# Reading a nanobody's interface with an acyl-CoA thioesterase

The surface this nanobody covers is built from helices, strands and a loop, and it mixes hydrophobic side chains with arginines and histidines. It belongs to the target, an acyl-CoA thioesterase from Myxococcia. Every complex described here is a computed model, and every binding outcome is a prediction drawn from such models.

Target sequence: MPRPHRHTIEVVPADDDIDELDHVSNLVYLRWVLEVARAHSDGRGWDHAAYRRLGAIWVVRRHEVDYLQPARRDERVRVTTWVEPWKRVSCVRCTEIVGDDGRMLARASTTWAFVDLATRRPTAIPDALQQAFVEPA

Starting nanobody sequence: QVQLVESGGGLVQAGGSLRLSCAASGSPLFLYDVGWYRQAPGKQRELVAAIFVMIGTYYADSVKGRFTLSRDNAKNTVYLQMNSLKPEDTAVYYCNVWEDRLYWGQGTQVTVSS

Co-folded model of the target and the binder:
Amino acid sequence: MPRPHRHTIEVVPADDDIDELDHVSNLVYLRWVLEVARAHSDGRGWDHAAYRRLGAIWVVRRHEVDYLQPARRDERVRVTTWVEPWKRVSCVRCTEIVGDDGRMLARASTTWAFVDLATRRPTAIPDALQQAFVEPA
Amino acid sequence: QVQLVESGGGLVQAGGSLRLSCAASGSPLFLYDVGWYRQAPGKQRELVAAIFVMIGTYYADSVKGRFTLSRDNAKNTVYLQMNSLKPEDTAVYYCNVWEDRLYWGQGTQVTVSS
Repeated sequence: MPRPHRHTIEVVPADDDIDELDHVSNLVYLRWVLEVARAHSDGRGWDHAAYRRLGAIWVVRRHEVDYLQPARRDERVRVTTWVEPWKRVSCVRCTEIVGDDGRMLARASTTWAFVDLATRRPTAIPDALQQAFVEPA
Repeated sequence: QVQLVESGGGLVQAGGSLRLSCAASGSPLFLYDVGWYRQAPGKQRELVAAIFVMIGTYYADSVKGRFTLSRDNAKNTVYLQMNSLKPEDTAVYYCNVWEDRLYWGQGTQVTVSS
């Protein structure tokens, strides 16, 4: 069974990401979820030009996030993502956010719907798109 | 609940410029797709420009090169800079956001005189 392709980025909290209590804001974790999703798609050859040529795009339907431990100022945070499961017009993207000492900071599941760009109605995910997010056998 | 308020419309001569603003409350705009649509009298509402989470900034062919979309996350506001305006750009301009469903603002009138 083919495994989901995993993608990792490194981020460091910016000064503006730190609140007055010296904690990383919870919304920052969601920003990282979206950044790694875009980086993953770009890296697999599904960039903005590819989606525009197809005439279809991903839209977020739901975020579910478990906030486990705070990121620290200047911490090198690893954000890893993969996509499973796939349905005809939607998928779930999982994301793990891990600190530089190995602590799990957050876990997220994002449900993405695939929609026609012009009509905004659900449209079928092409096999080629789905295969781009699967590890080679 | 998301509330959107458009502003910056008005009357301008052809070749002029306007800057539209869409200020949001109730939800951070960077989490969602945000778009500008327009509707001229007797015509269907059409997409003009958008910031899509997955693909970035999109412009309709009729405005590409003339309109520029930008975002200020601190003010939770999206801007549409409209340059080289033509009478054909006359319409009510609406911003929207797709959260759990589409939310629309009330619209702002843009009128371009020849």

Residues are numbered sequentially along each chain, not by an antibody scheme, and CDR1, CDR2 and CDR3 are the nanobody's binding loops. The starting design, which has no reliable placement on the target, is the first running best.

## 1. M54D

What's the verdict on M54D?

Unfavourable, with weaker predicted binding. The mutation replaces a flexible, hydrophobic methionine in CDR2 with a short, charged aspartate. Neither design can be placed reliably on the target, so contacts cannot explain the drop. The starting design remains the running best.

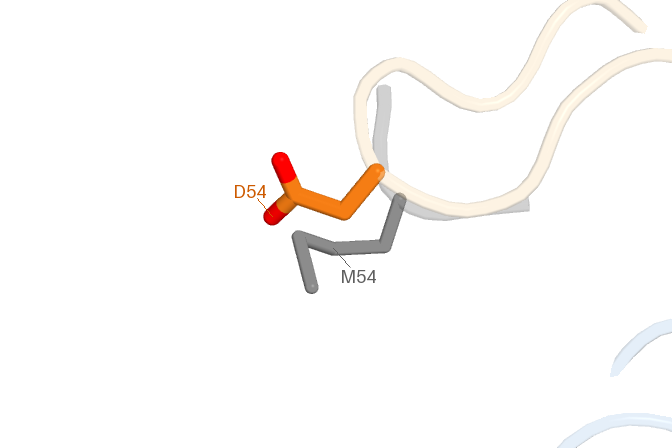
M54D with the old binder laid onto the new pose, the old side chain gray and the new one orange; target residues, blue in close-ups, are too distant to be drawn. Here and below, any dashes link polar atoms that lie close in one sampled model; the discussion ignores those that don't recur across predictions.

## 2. L102D

For the L102D variant, in which direction does binding change, if any?

Upward: predicted binding improves. With aspartate replacing leucine in CDR3, the binder takes up a defined position, with its D102 just grazing target R120. The charges are complementary, but so faint a contact is a thin explanation. L102D is carried forward in the new running best.

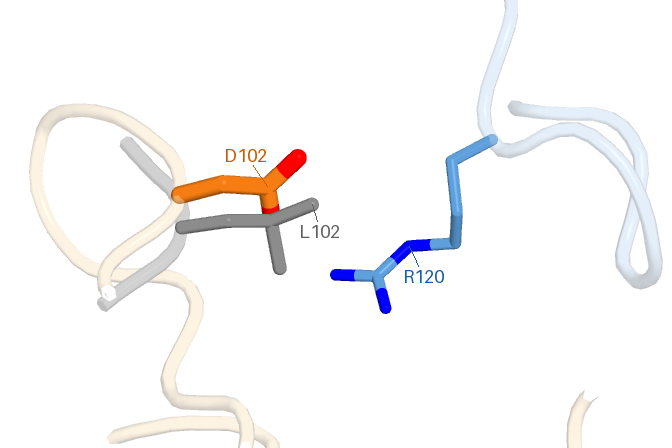
L102D beside target R120.

## 3. D102Q

Up, down, or flat: binding after D102Q?

Flat, with about the same predicted binding. Glutamine gives up the light touch on target R120 and finds no lasting partner, while binder M54 loses contact with target R38. This suggests that polarity at position 102 may matter more than a negative charge. The running best keeps D102.

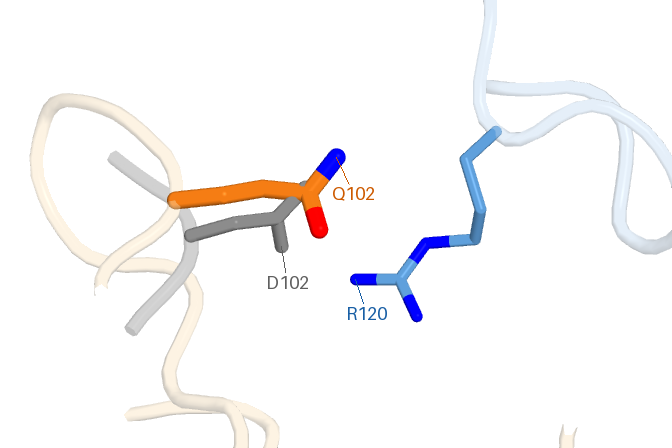
D102Q with target R120.

## 4. I55T+Y58N

If we swap in I55T+Y58N, does the binder hold onto the target any differently?

Yes, its predicted hold weakens. In CDR2, I55 lies against target H48, Y51 and I57. The smaller threonine keeps the backbone hydrogen bond to H48 but nestles only against Y51. Binder Y58 rests on target L117, whereas N58 merely brushes target H48 and R52. Binder M54 also loses target R38. Reduced packing is a plausible cause, though neither mutation can be blamed alone, and neither is kept.

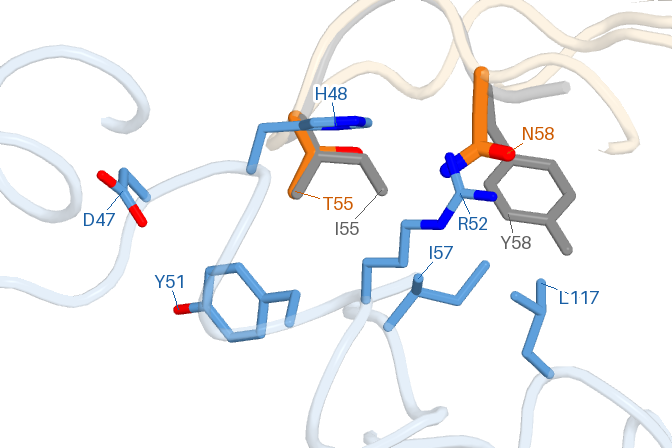
I55T+Y58N among target H48, Y51, R52, I57 and L117.

## 5. F52Y

What's the verdict on F52Y?

Unfavourable: modelled binding weakens. F52 in CDR2 sits against target I57 and L117. Tyrosine keeps only the I57 contact, and binder Y58 also parts from L117. The added hydroxyl may be poorly suited to these hydrophobic neighbours. The running best retains F52.

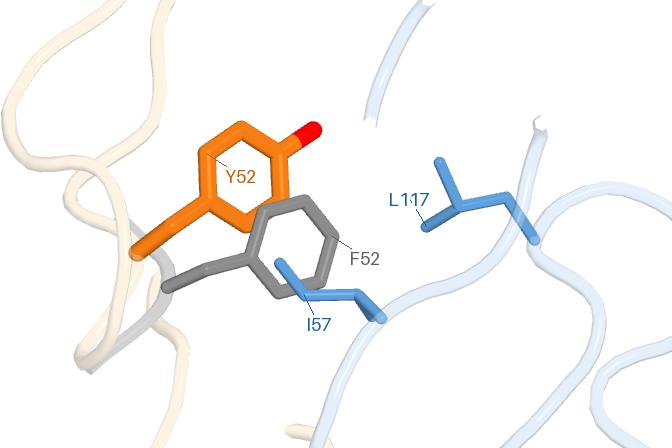
F52Y next to target I57 and L117.

## 6. Y58E

Which way, if at all, does binding move in the Y58E variant?

Downward: predicted binding deteriorates sharply. The CDR2 ring that leans on target L117 gives way to a flexible, charged glutamate, and the binder no longer has a dependable placement. Losing the ring's packing may contribute, but there are no new contacts to account for the size of the fall. The running best is unchanged.

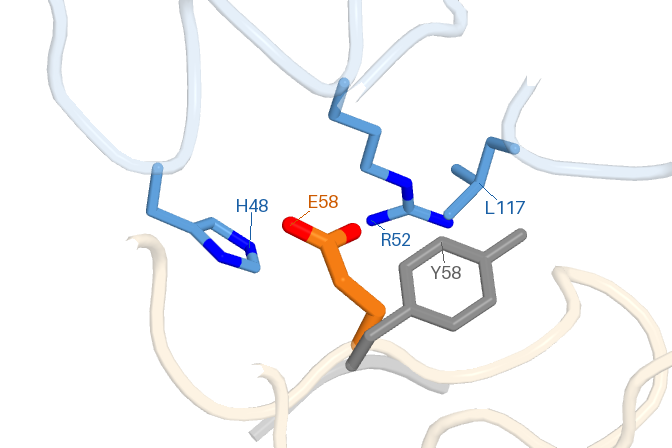
Y58E laid onto the earlier design's pose, with target H48, R52 and L117.

## 7. F52I

Is binding up, down, or flat after F52I?

Flat, as modelled. Isoleucine keeps this CDR2 position against target I57 but lets go of target L117. Tyrosine loses the same contact and fares worse, so that loss alone does not decide the outcome. Isoleucine may be tolerated because it is wholly nonpolar. With no gain, F52 stays.

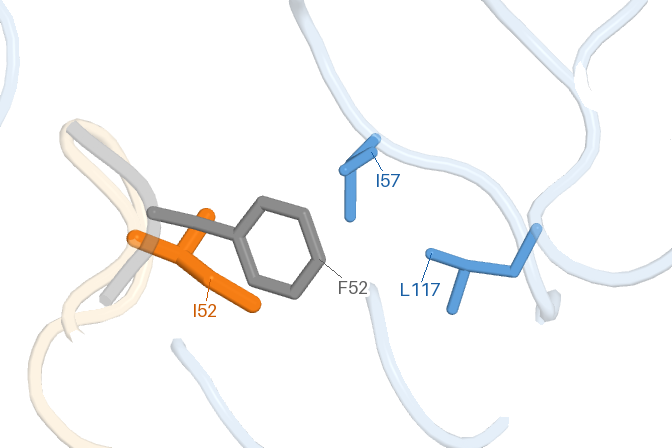
F52I alongside target I57 and L117.

## 8. F52M

With F52M swapped in, does the binder hold on any differently?

Yes, it is predicted to hold less well. Where phenylalanine meets target I57 and L117, methionine leaves the whole binder's position uncertain. Methionine is hydrophobic too, so that property seems insufficient. The site may prefer the firmer nonpolar shapes of phenylalanine and isoleucine. The mutation is dropped.

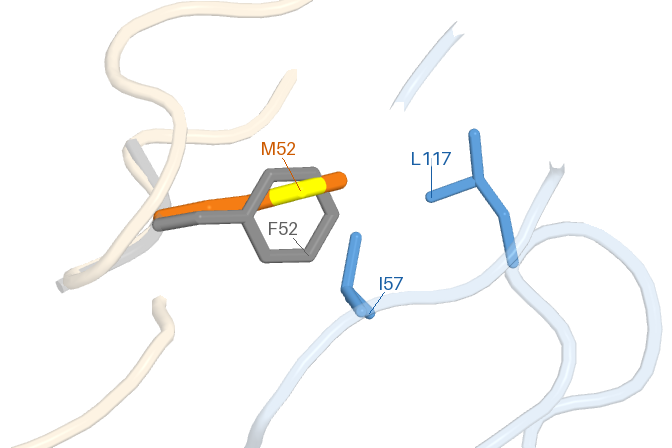
F52M with target I57 and L117.

## 9. W98E

What's the verdict on W98E?

Unfavourable, with weaker binding expected. W98 in CDR3 lies against target V59, R61 and R120, and the glutamate variant yields no trustworthy arrangement of the complex. An acid might seem a natural partner for those arginines, but the result suggests that nonpolar contact with the valine and the arginine stems matters more here. The running best stands.

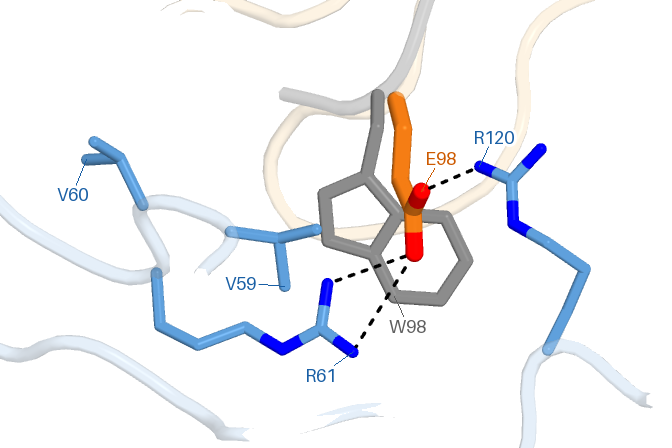
W98E near target V59, V60, R61 and R120.

## 10. D33A+M54T

For D33A+M54T, what is the direction of any change in binding?

Downward: computed binding deteriorates. In the running best, D33 in CDR1 skims target I57, W58, V59 and R120, while M54 in CDR2 tucks among target A37, R38, W58 and W112. The variant cannot be positioned reliably. Threonine is probably too short and polar to fill the methionine's pocket, which would also fit M54D, but D33A may share the responsibility. Neither mutation is kept.

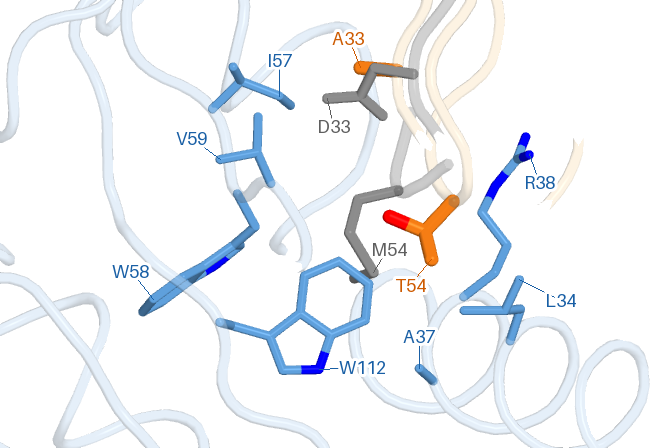
D33A+M54T among target A37, R38, I57, W58, V59 and W112.

## 11. L31V

Up, down, or flat: where does L31V leave binding?

Down, in the prediction. Binder L31 in CDR1 rests against target L30, and with valine there the binder lacks a settled position. Valine is shorter and branches closer to the backbone, so it may fail to reach the target helix or may alter the loop's shape. L31 stays in the running best.

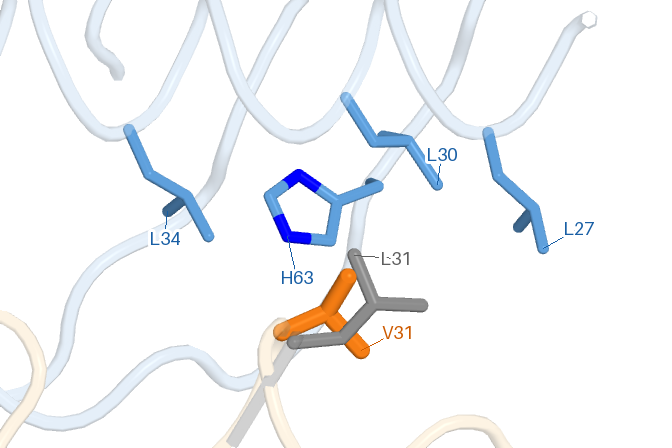
L31V with target L27, L30, L34 and H63.

## 12. D100E

Does swapping in D100E change the binder's hold on the target?

Not really; the predicted hold is much as before. D100 in CDR3 makes only glancing contact with target R61, and the longer glutamate finds no consistent partner. Neither acid appears to contribute much to the interface. The running best keeps D100.

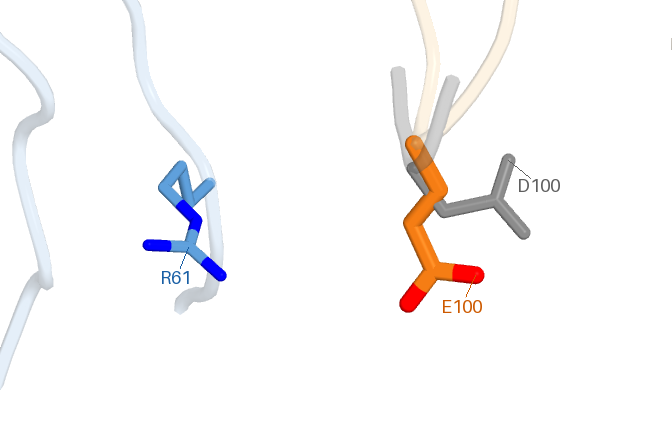
D100E beside target R61.

## 13. W98P

What's the verdict on W98P?

Strongly unfavourable, with far weaker predicted binding. The tryptophan that meets target V59, R61 and R120 is gone, and no credible placement remains. Proline also restricts the backbone and lacks an amide hydrogen, so a distorted CDR3 could explain why the drop exceeds that for glutamate. The mutation is discarded.

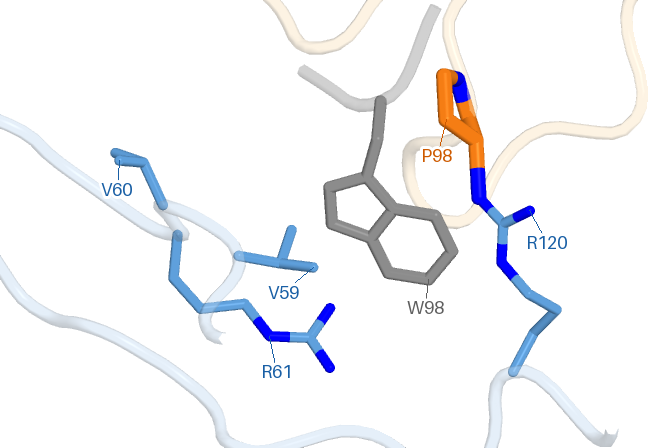
W98P with target V59, V60, R61 and R120.

## 14. I55M

In which direction, if either, does I55M shift binding?

There is no clear change in predicted binding. Methionine preserves this CDR2 position's packing with target H48, Y51 and I57, although the backbone hydrogen bond to H48 disappears and binder Y58 leaves target L117. Hydrophobic coverage may therefore count for more than that bond. The running best keeps I55.

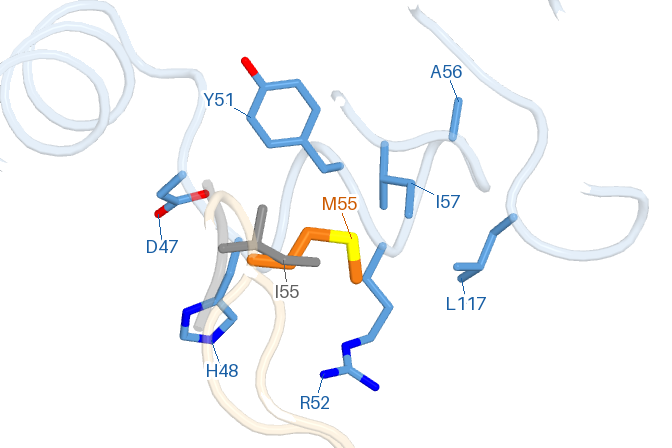
I55M among target H48, Y51, R52, I57 and L117.

## 15. Y58D+E99L

Up, down, or flat: binding after Y58D+E99L?

Up, as predicted from the model. Binder position 58 in CDR2 trades its contact with target L117 for a hydrogen bond to target H48, plus packing and a salt bridge with target R52. In CDR3, E99 lightly touches target V60 and R61, while L99 grazes only V60.

The new polar contacts are an appealing explanation, but no variant separates the mutations. Since Y58E fares so poorly, negative charge alone seems insufficient: aspartate's shorter reach, the accompanying leucine or both may matter. Both mutations join L102D in the running best.

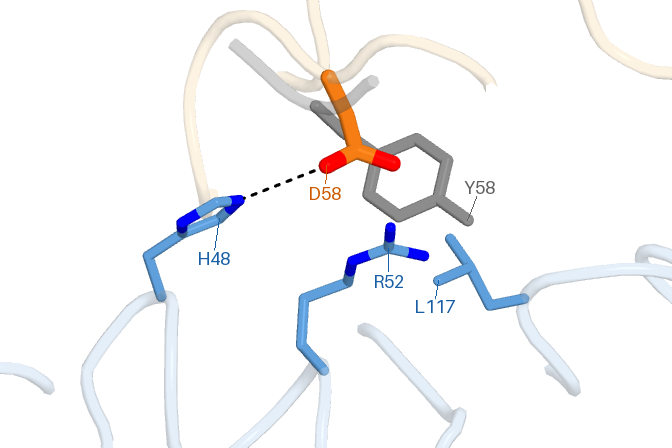
Y58D with target H48, R52 and L117.

## 16. W98I

If we swap in W98I, does the binder hold onto the target any differently?

Yes, it is predicted to hold on better. Tryptophan presses against target V59 and R120, which isoleucine only brushes, and the gains appear in CDR1. Binder L31 adds packing and a backbone hydrogen bond with target H63, and binder D33 settles against target V59. Meanwhile, binder D58 loses its hydrogen bond to target H48, and binder D102 loses a salt bridge that it makes with target R120 in the running best.

A smaller hydrophobic residue may let the binder reseat itself, without glutamate's charge or proline's backbone constraint. W98I is carried forward.

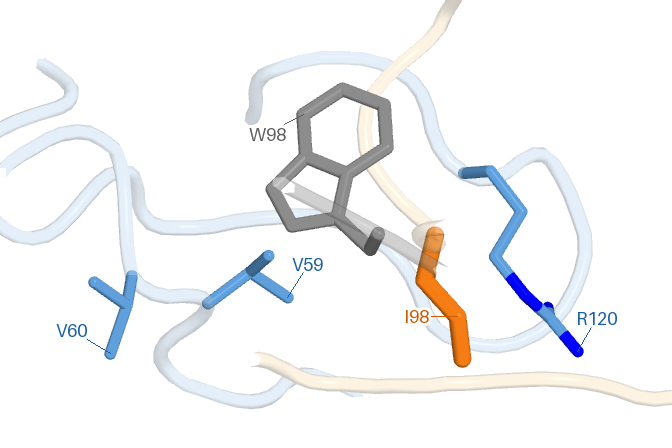
W98I near target V59, V60 and R120.

## The overall best design

The overall best is Y58D+W98I+E99L+L102D. Its predicted binding is far better than that of the starting design, and its interface is modelled with moderate confidence.

Final sequence: QVQLVESGGGLVQAGGSLRLSCAASGSPLFLYDVGWYRQAPGKQRELVAAIFVMIGTDYADSVKGRFTLSRDNAKNTVYLQMNSLKPEDTAVYYCNVILDRDYWGQGTQVTVSS

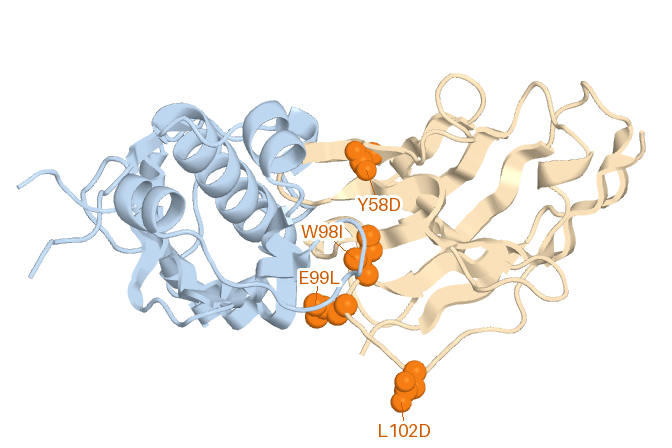
The whole final complex, with the target pale blue, the binder pale orange and the side chains that differ from the start as orange spheres.

## What this target wants from a binder

The predictions favour a broad hydrophobic interface carried by CDR1 and CDR2. In CDR1, P28, F30 and L31 cover the helical patch around target L27, L30 and L34. In CDR2, F52 meets target I57, V59 and L117, V53 and M54 lie against target W112 and its neighbours, and I55 covers target H48, Y51, R52 and I57. The variants support leucine at binder position 31, phenylalanine or isoleucine at 52, methionine at 54, and isoleucine or methionine at 55.

Polar contacts supplement this packing. Binder D33 hydrogen-bonds to the backbone of target V60, and backbone hydrogen bonds link binder L31, V53, I55 and T57 to target H63, R38, H48 and R52, respectively. Binder D58, salt-bridged to target R52, is favoured together with binder L99, which finally rests on target V59 and R61. Elsewhere in CDR3, the predictions favour isoleucine at 98 and a polar residue, aspartate or glutamine, at 102.

On the binder, they argue against valine at 31, tyrosine or methionine at 52, short polar residues at 54, glutamate at 58, and glutamate or proline at 98. A nearby target arginine is not reason enough to add an acid, especially where doing so removes hydrophobic packing.